# Reshaping a minibinder against a bacterial Zn-dependent hydrolase

Target, a bacterial Zn-dependent hydrolase or one domain of it: MEIEYHGANCFVINTKKARLVFDDNLSEVGLKTVTKNDDIVFFGAKHKQPSVETLIVIDQPGEYEISNVSVNGIAARSATDEADKTSATMYKLIIDDIRVAVVGHIYPELNDSQLEALGTVDVLLIPVGGNGYTLDPVGAQKIVKKIAPKLVIPSHYADSAVKYEVPQQTLEEALKGLALEPRDRVAKLKLKASELLNEDTQLIVLERQ

Starting binder, 74 residues long: QRYRFPAVDLDEPTQEKLAELLESLLGMGKSEFSPDEREEIYEEVQEIVKDEGLTPQEVAAVYLELMRELKRRR

The site is made of target loops: Ala79 and Thr80, Asn131 and Gly132, and a stretch from Asp159 to Pro167. From the binder's helix 2, Tyr42 rests against the target's Asn131, Val166 and Pro167. In helix 3, Gln57 hydrogen-bonds to the backbone of the target's Ala79 and touches Thr80 and Gly132, while Ala60 meets Val166, Tyr63 meets Pro167, and Leu64 lies against Glu165 and Val166.

All structures here, and all judgments of whether binding rises, falls or holds, come from computation rather than measurement. Each trial makes one or more swaps in the incumbent, the best binder so far, and is compared with it.

## Trial 1: Y63F

Y63F leaves predicted binding about the same. This helix 3 residue leans on the target's Pro167 with or without its hydroxyl, suggesting that the ring does the work. The binder's Arg38 gains a hydrogen bond to the backbone of the target's Glu165, with no evident net benefit. The starting design remains the incumbent.

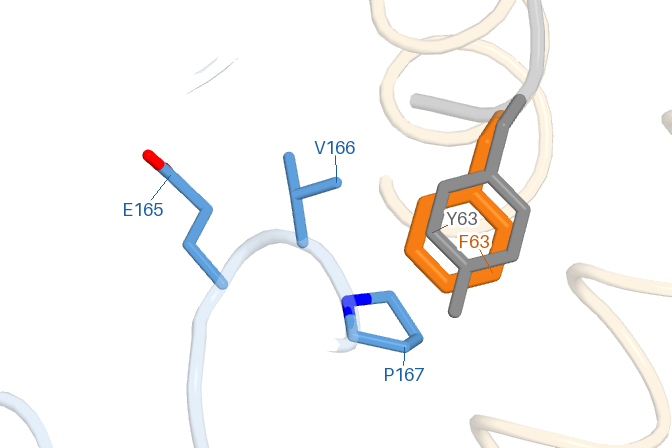
Y63F beside the target's Glu165, Val166 and Pro167, with the old side chain in gray, the new one in orange and target residues in blue. The close-ups each come from a single predicted structure, whose polar contacts are dashed; the discussion ignores those that don't recur across predictions.

## Trial 2: Y42F

Y42F is predicted to stabilize the complex. Phe42 touches the same target residues as the tyrosine did, Asn131, Val166 and Pro167, so a change of partners does not explain the gain. Valine and proline offer a nonpolar surface, and phenylalanine may cover it without the cost of drawing a hydroxyl out of water.

Y42F is carried forward. In the new incumbent, Ala60 also touches the target's Gly132, and Arg38 hydrogen-bonds to the backbone of the target's Tyr164.

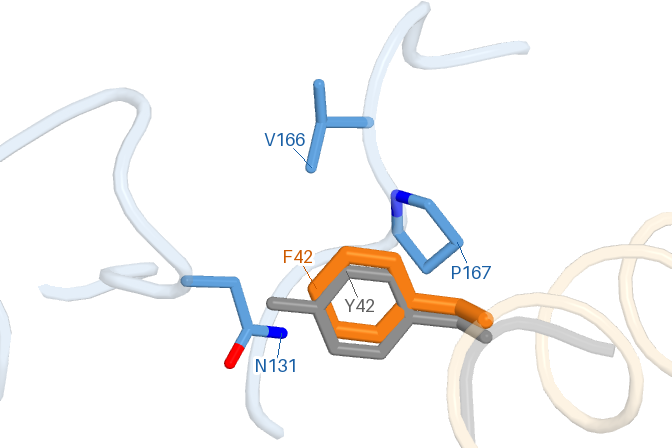
Y42F with the target's Asn131, Val166 and Pro167.

## Trial 3: R38V + P56Y

With R38V + P56Y, predicted affinity decreases sharply, and the binder can no longer be placed reliably on the target. Valine is too short and nonpolar to repeat Arg38's side-chain reach toward the target's Tyr164. Pro56, in helix 3, only grazed the target's Asn131 and Gly132, where a tyrosine may be too bulky. Either swap could be responsible, and neither is kept.

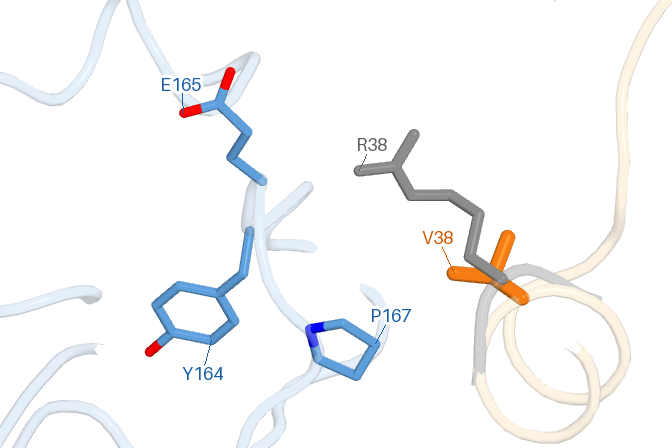
R38V near the target's Tyr164, Glu165 and Pro167.

## Trial 4: G29D + F42Y

G29D + F42Y weakens predicted binding. Position 29, in a binder loop, makes no lasting contact before or after. The restored Tyr42 keeps the ring's partners and adds a hydrogen bond to the backbone of the target's Asn131, while the binder's Ala60 loses touch with Gly132. The result agrees with trial 2, though Asp29 may contribute. An extra hydrogen bond need not make a better design, and the incumbent stays.

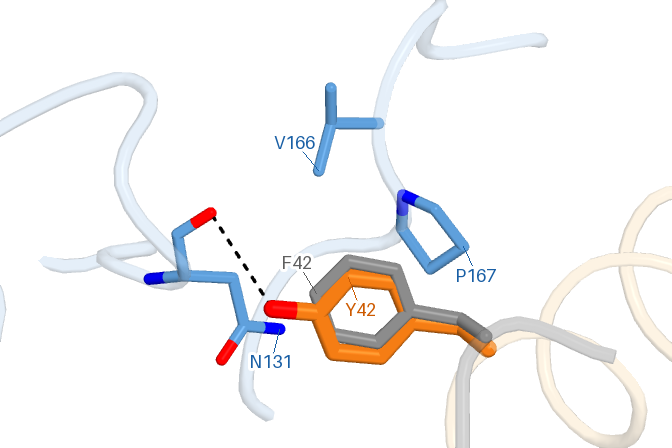
F42Y against the target's Asn131, Val166 and Pro167.

## Trial 5: V8E + F42Y + Q57E

The predicted effect of V8E + F42Y + Q57E is negative. Loop position 8 has no steady target partner either way. Tyr42 retains the ring contacts, and Ala60 again parts from the target's Gly132. Glu57 still meets Gly132 but loses Thr80 and the hydrogen bond to Ala79. Glutamine's amide can donate a hydrogen bond to a backbone carbonyl and a charged glutamate cannot, which may add to the cost of restoring tyrosine. The swaps are dropped.

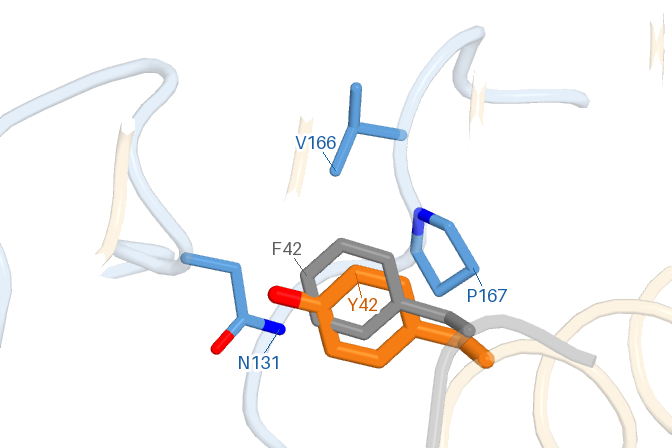
F42Y amid the target's Asn131, Val166 and Pro167.

## Trial 6: F42N

F42N is predicted to destabilize the complex severely, leaving no trustworthy bound arrangement. As this swap comes alone, it shows how much depends on position 42. A small polar amide probably cannot replace a broad ring spanning the target's Asn131, Val166 and Pro167. Phe42 stays.

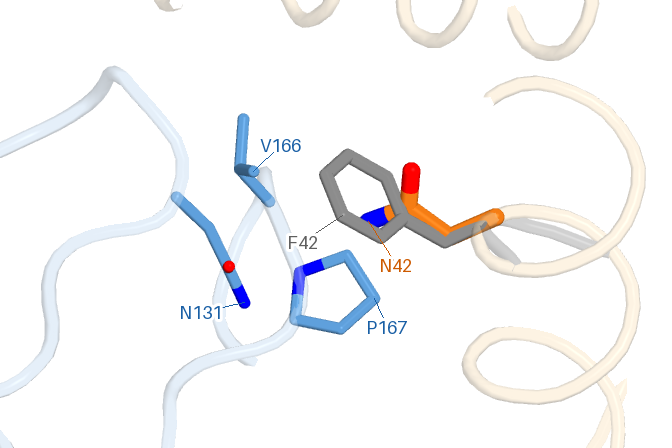
F42N laid onto the earlier design's pose, with the target's Asn131, Val166 and Pro167.

## Trial 7: Q46F + L64A

Predicted binding is much weaker with Q46F + L64A. In helix 2, Gln46 brushed the target's Asn131, and Phe46 finds no consistent partner. Leu64 covered the target's Glu165 and Val166, whereas alanine only skims Glu165. The binder's Tyr63 picks up Val166, evidently without making up the loss. Stripping nonpolar bulk from position 64 is a plausible cause, but it is not separated from Q46F. Both are discarded.

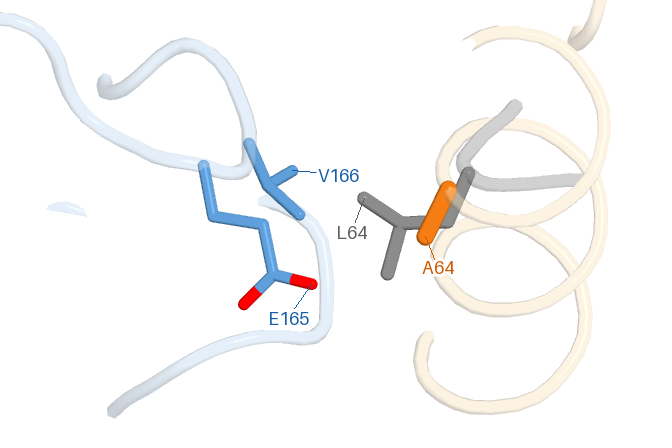
L64A opposite the target's Glu165 and Val166.

## Trial 8: A60N + Y63Q

A60N + Y63Q has a strongly negative predicted effect, and the binder's placement becomes uncertain. Ala60 sat close against the target's Gly132 and Val166, where asparagine may be too large or too polar. Glutamine at 63 removes the ring that lay on the target's Pro167. Both swaps bring amides to a largely nonpolar patch, though their shares of the loss are unknown. The incumbent holds.

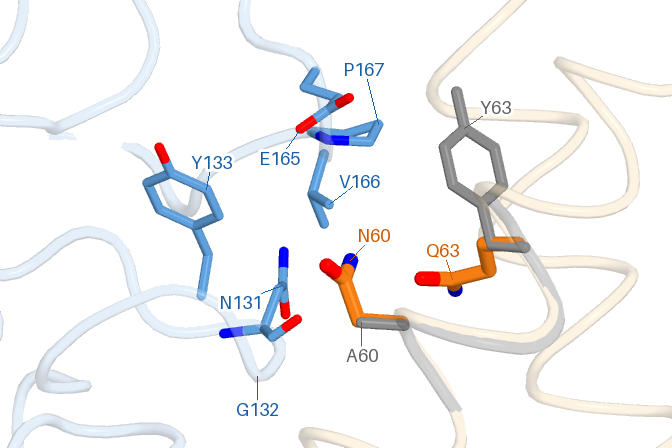
A60N + Y63Q laid onto the earlier design's pose, near the target's Asn131, Gly132, Glu165, Val166 and Pro167.

## Trial 9: P35L + E39F + P56Y

For P35L + E39F + P56Y, predicted affinity drops steeply, and no dependable complex emerges. The original residues all lay at the fringe: Pro35 and Glu39 of helix 2 grazed the target's Ser160 and Pro167 respectively, and Pro56 grazed Asn131 and Gly132. Such light contacts explain little, although the larger replacements may crowd the rim. P56Y also appeared in trial 3, making it a suspect without isolating it. Nothing is carried forward.

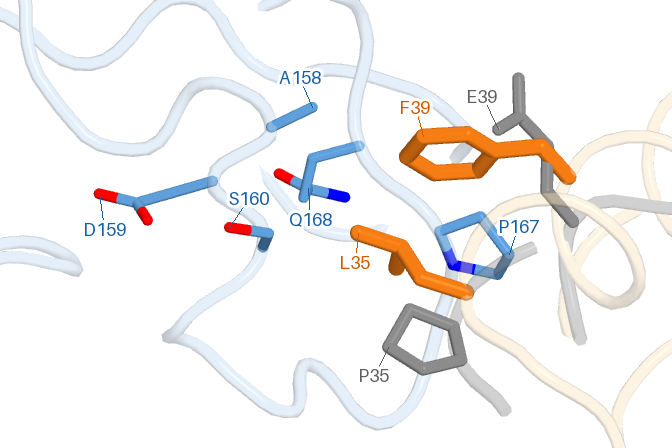
P35L + E39F by the target's Asp159, Ser160, Pro167 and Gln168.

## Trial 10: F42V

F42V makes predicted binding far weaker, with no credible docking of the binder. Valine is nonpolar like phenylalanine, but probably too short to bridge the target's Asn131, Val166 and Pro167. Together with F42N, this suggests that the position needs the size and flat face of a ring as well as hydrophobicity. Phe42 is retained.

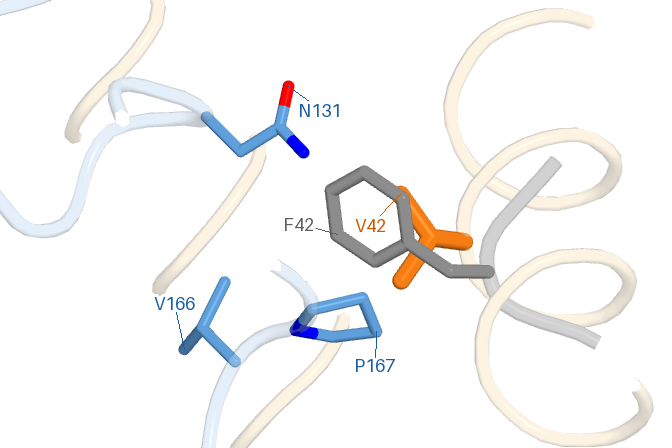
F42V facing the target's Asn131, Val166 and Pro167.

## Trial 11: R38I + F42Y + P56N

R38I + F42Y + P56N is predicted to destabilize the complex greatly, and the binding mode is left unresolved. Tyr42 is compatible with a bound structure in earlier designs, so it is unlikely to be the whole cause. As in trial 3, Arg38 loses its polar tip near the target's Tyr164 while Pro56 is replaced beside Asn131 and Gly132, and the two effects remain entangled. The incumbent is unchanged.

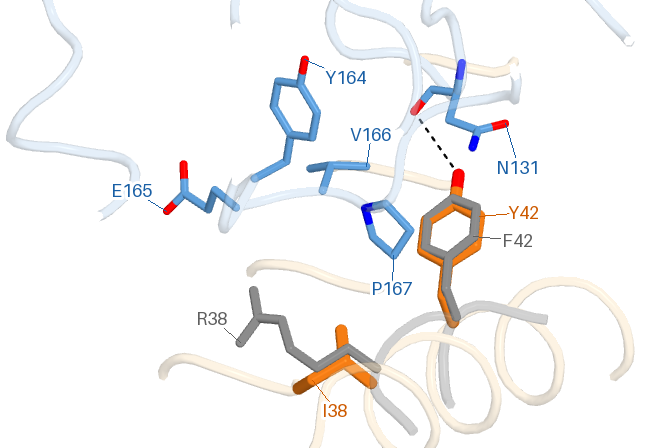
F42Y and R38I with the target's Asn131, Tyr164, Glu165, Val166 and Pro167.

## Trial 12: A60P

Predicted affinity decreases with A60P. Proline keeps alanine's contacts with the target's Gly132 and Val166, but the binder's Gln57 slips away from Gly132. Proline lacks the backbone NH that helices use for hydrogen bonding, so it may distort helix 3 and shift its neighbor. Ala60 stays.

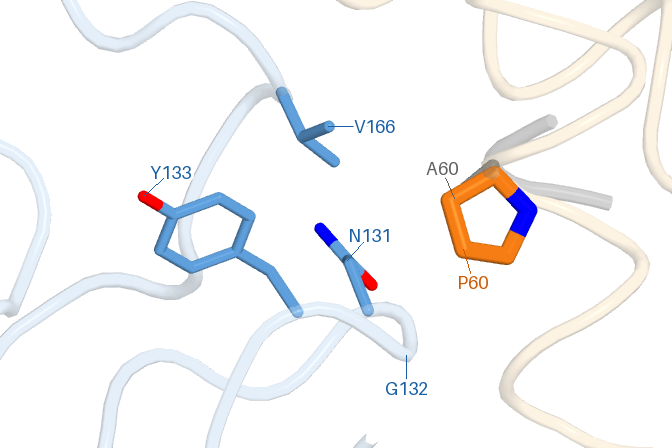
A60P next to the target's Asn131, Gly132, Tyr133 and Val166.

## Trial 13: R38Y + F42Y + Y63F

R38Y + F42Y + Y63F has a negative predicted effect. Tyr38 gives up arginine's hydrogen bond and only brushes the target's Tyr164, Glu165 and Pro167. The rings at 42 and 63 keep their partners. Since tyrosine at 42 already compares poorly with phenylalanine, the loss cannot be assigned to R38Y. A bound structure is still modelled, so Arg38 is not strictly required. None of these swaps is kept.

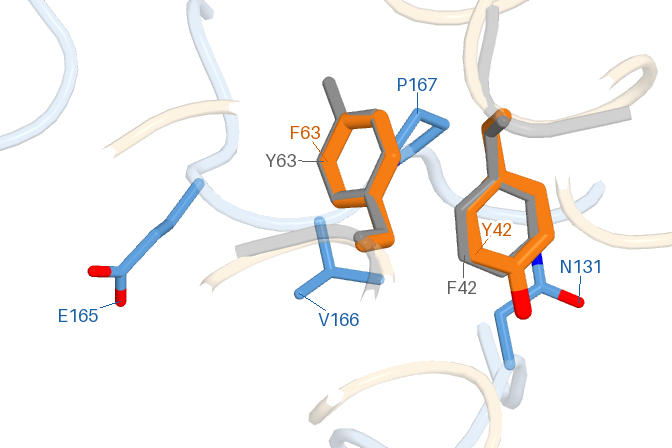
F42Y and Y63F around the target's Asn131, Glu165, Val166 and Pro167.

## Trial 14: P35N + L64I + R73Q

With P35N + L64I + R73Q, predicted binding is much stronger. Where Pro35 only grazed the target's Ser160, Asn35 hydrogen-bonds to the backbone of Ser160 and Val162. Ile64 keeps leucine's partners, Glu165 and Val166, with a differently branched shape. Position 73, in helix 3, has no lasting target contact as either residue.

Other binder residues gain contacts too: Arg38 now lies against the target's Lys163, Tyr63 reaches Val166, and Arg68 forms a salt bridge with Glu165. The binder seems to settle more fully along this loop, though no single swap can be credited. All three enter the incumbent.

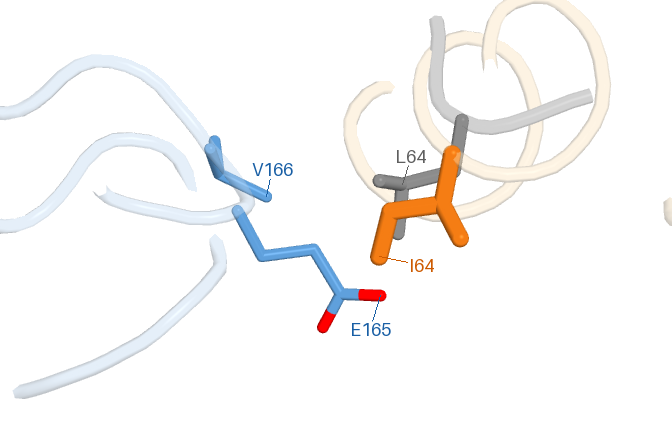
L64I against the target's Glu165 and Val166.

## Trial 15: R38I + Q57M + A60L

R38I + Q57M + A60L is predicted to weaken binding drastically, and the binder has no well-defined position. Isoleucine shortens the side chain that met the target's Lys163. Methionine cannot reproduce Gln57's hydrogen bond to Ala79, and leucine may overfill Ala60's space by Gly132 and Val166. Any of these could matter, and added hydrophobicity does not compensate. The incumbent stands.

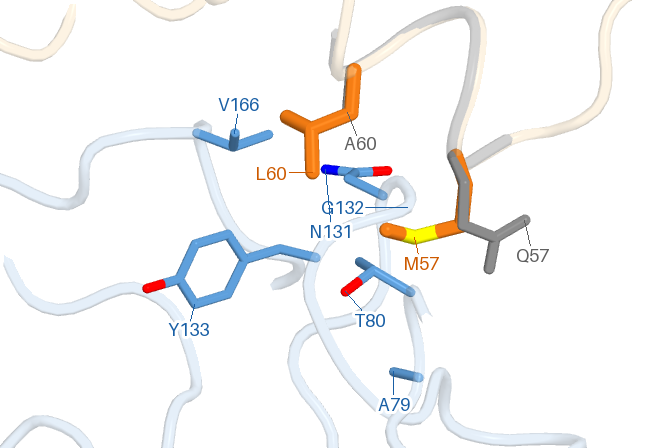
Q57M and A60L laid onto the earlier design's pose, near the target's Ala79, Thr80, Asn131, Gly132 and Val166.

## Trial 16: R68I

R68I is essentially neutral for predicted affinity. It removes the salt bridge from helix 3 to the target's Glu165, and isoleucine makes no steady contact in its place. Salt bridges exposed to water often contribute little, which may be the case here. It also suggests that this bridge was not the main source of the gain in trial 14. With no improvement, Arg68 remains.

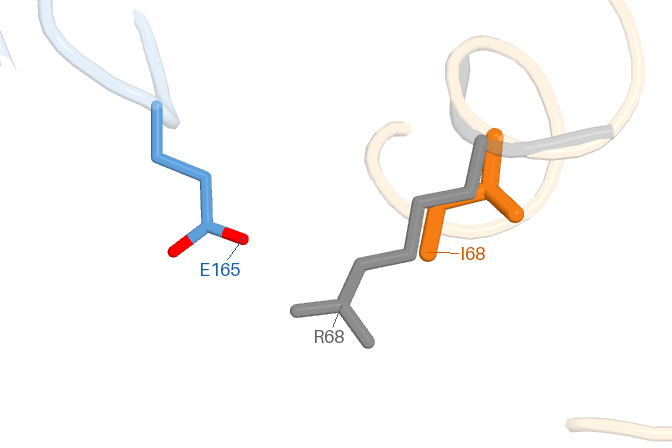
R68I near the target's Glu165.

## Trial 17: P6K + N35V

Predicted affinity increases with P6K + N35V. Position 6, in a binder loop, has no stable target contact before or after. Val35 trades asparagine's backbone hydrogen bonds for close contact with the target's Ser160 and Lys163, whose long hydrocarbon stem could suit a nonpolar neighbor. A compact side chain that fits may matter more here than hydrogen bonding, although an indirect effect of Lys6 is not excluded. Both swaps are carried forward.

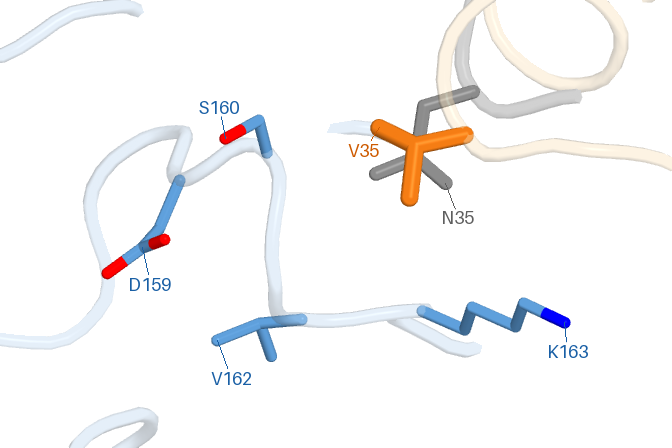
N35V beside the target's Asp159, Ser160, Val162 and Lys163.

## The resulting design

The design from trial 17 is the best overall: QRYRFKAVDLDEPTQEKLAELLESLLGMGKSEFSVDEREEIFEEVQEIVKDEGLTPQEVAAVYIELMRELKRQR

It differs from the start by P6K + P35V + Y42F + L64I + R73Q. Its predicted binding is much stronger, and its interface is modelled with confidence.

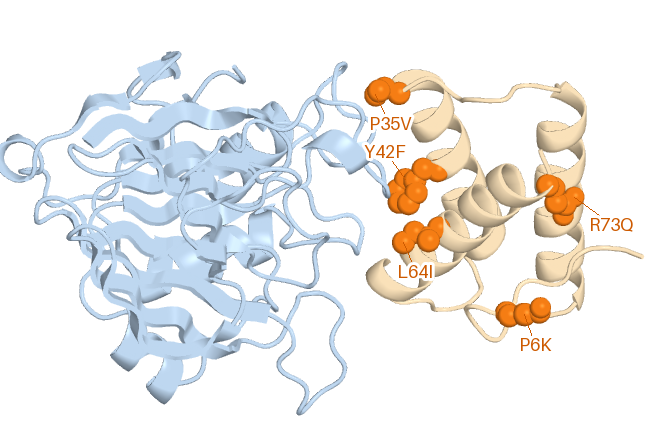
The whole final complex, with the target in pale blue, the binder in pale orange and side chains that differ from the start as orange spheres.

## What this target wants

The predictions favor a nonpolar center over the target's Val166 and Pro167. The clearest requirement is an aromatic ring at binder position 42, with phenylalanine ahead of tyrosine and both far ahead of asparagine or valine. Around it, they favor small, helix-friendly Ala60, a ring at 63, where tyrosine and phenylalanine performed alike, and a sizeable aliphatic residue such as isoleucine at 64.

Toward the edges, the best-predicted design uses Gln57 to hydrogen-bond to the backbone of the target's Ala79, Arg38 to lie along Lys163, and compact Val35 to meet Ser160 and Lys163. These preferences rest on combined swaps and are less certain. The salt bridge from Arg68 to the target's Glu165 appears optional.

The predictions argue against shrinking position 42 or putting proline at 60. More tentatively, they disfavor trimming 64, enlarging 60, removing the ring at 63, replacing Pro56 or Gln57, and putting valine or isoleucine at 38. Overall, they favor close fit to these loops over simply adding hydrogen bonds or hydrophobic bulk.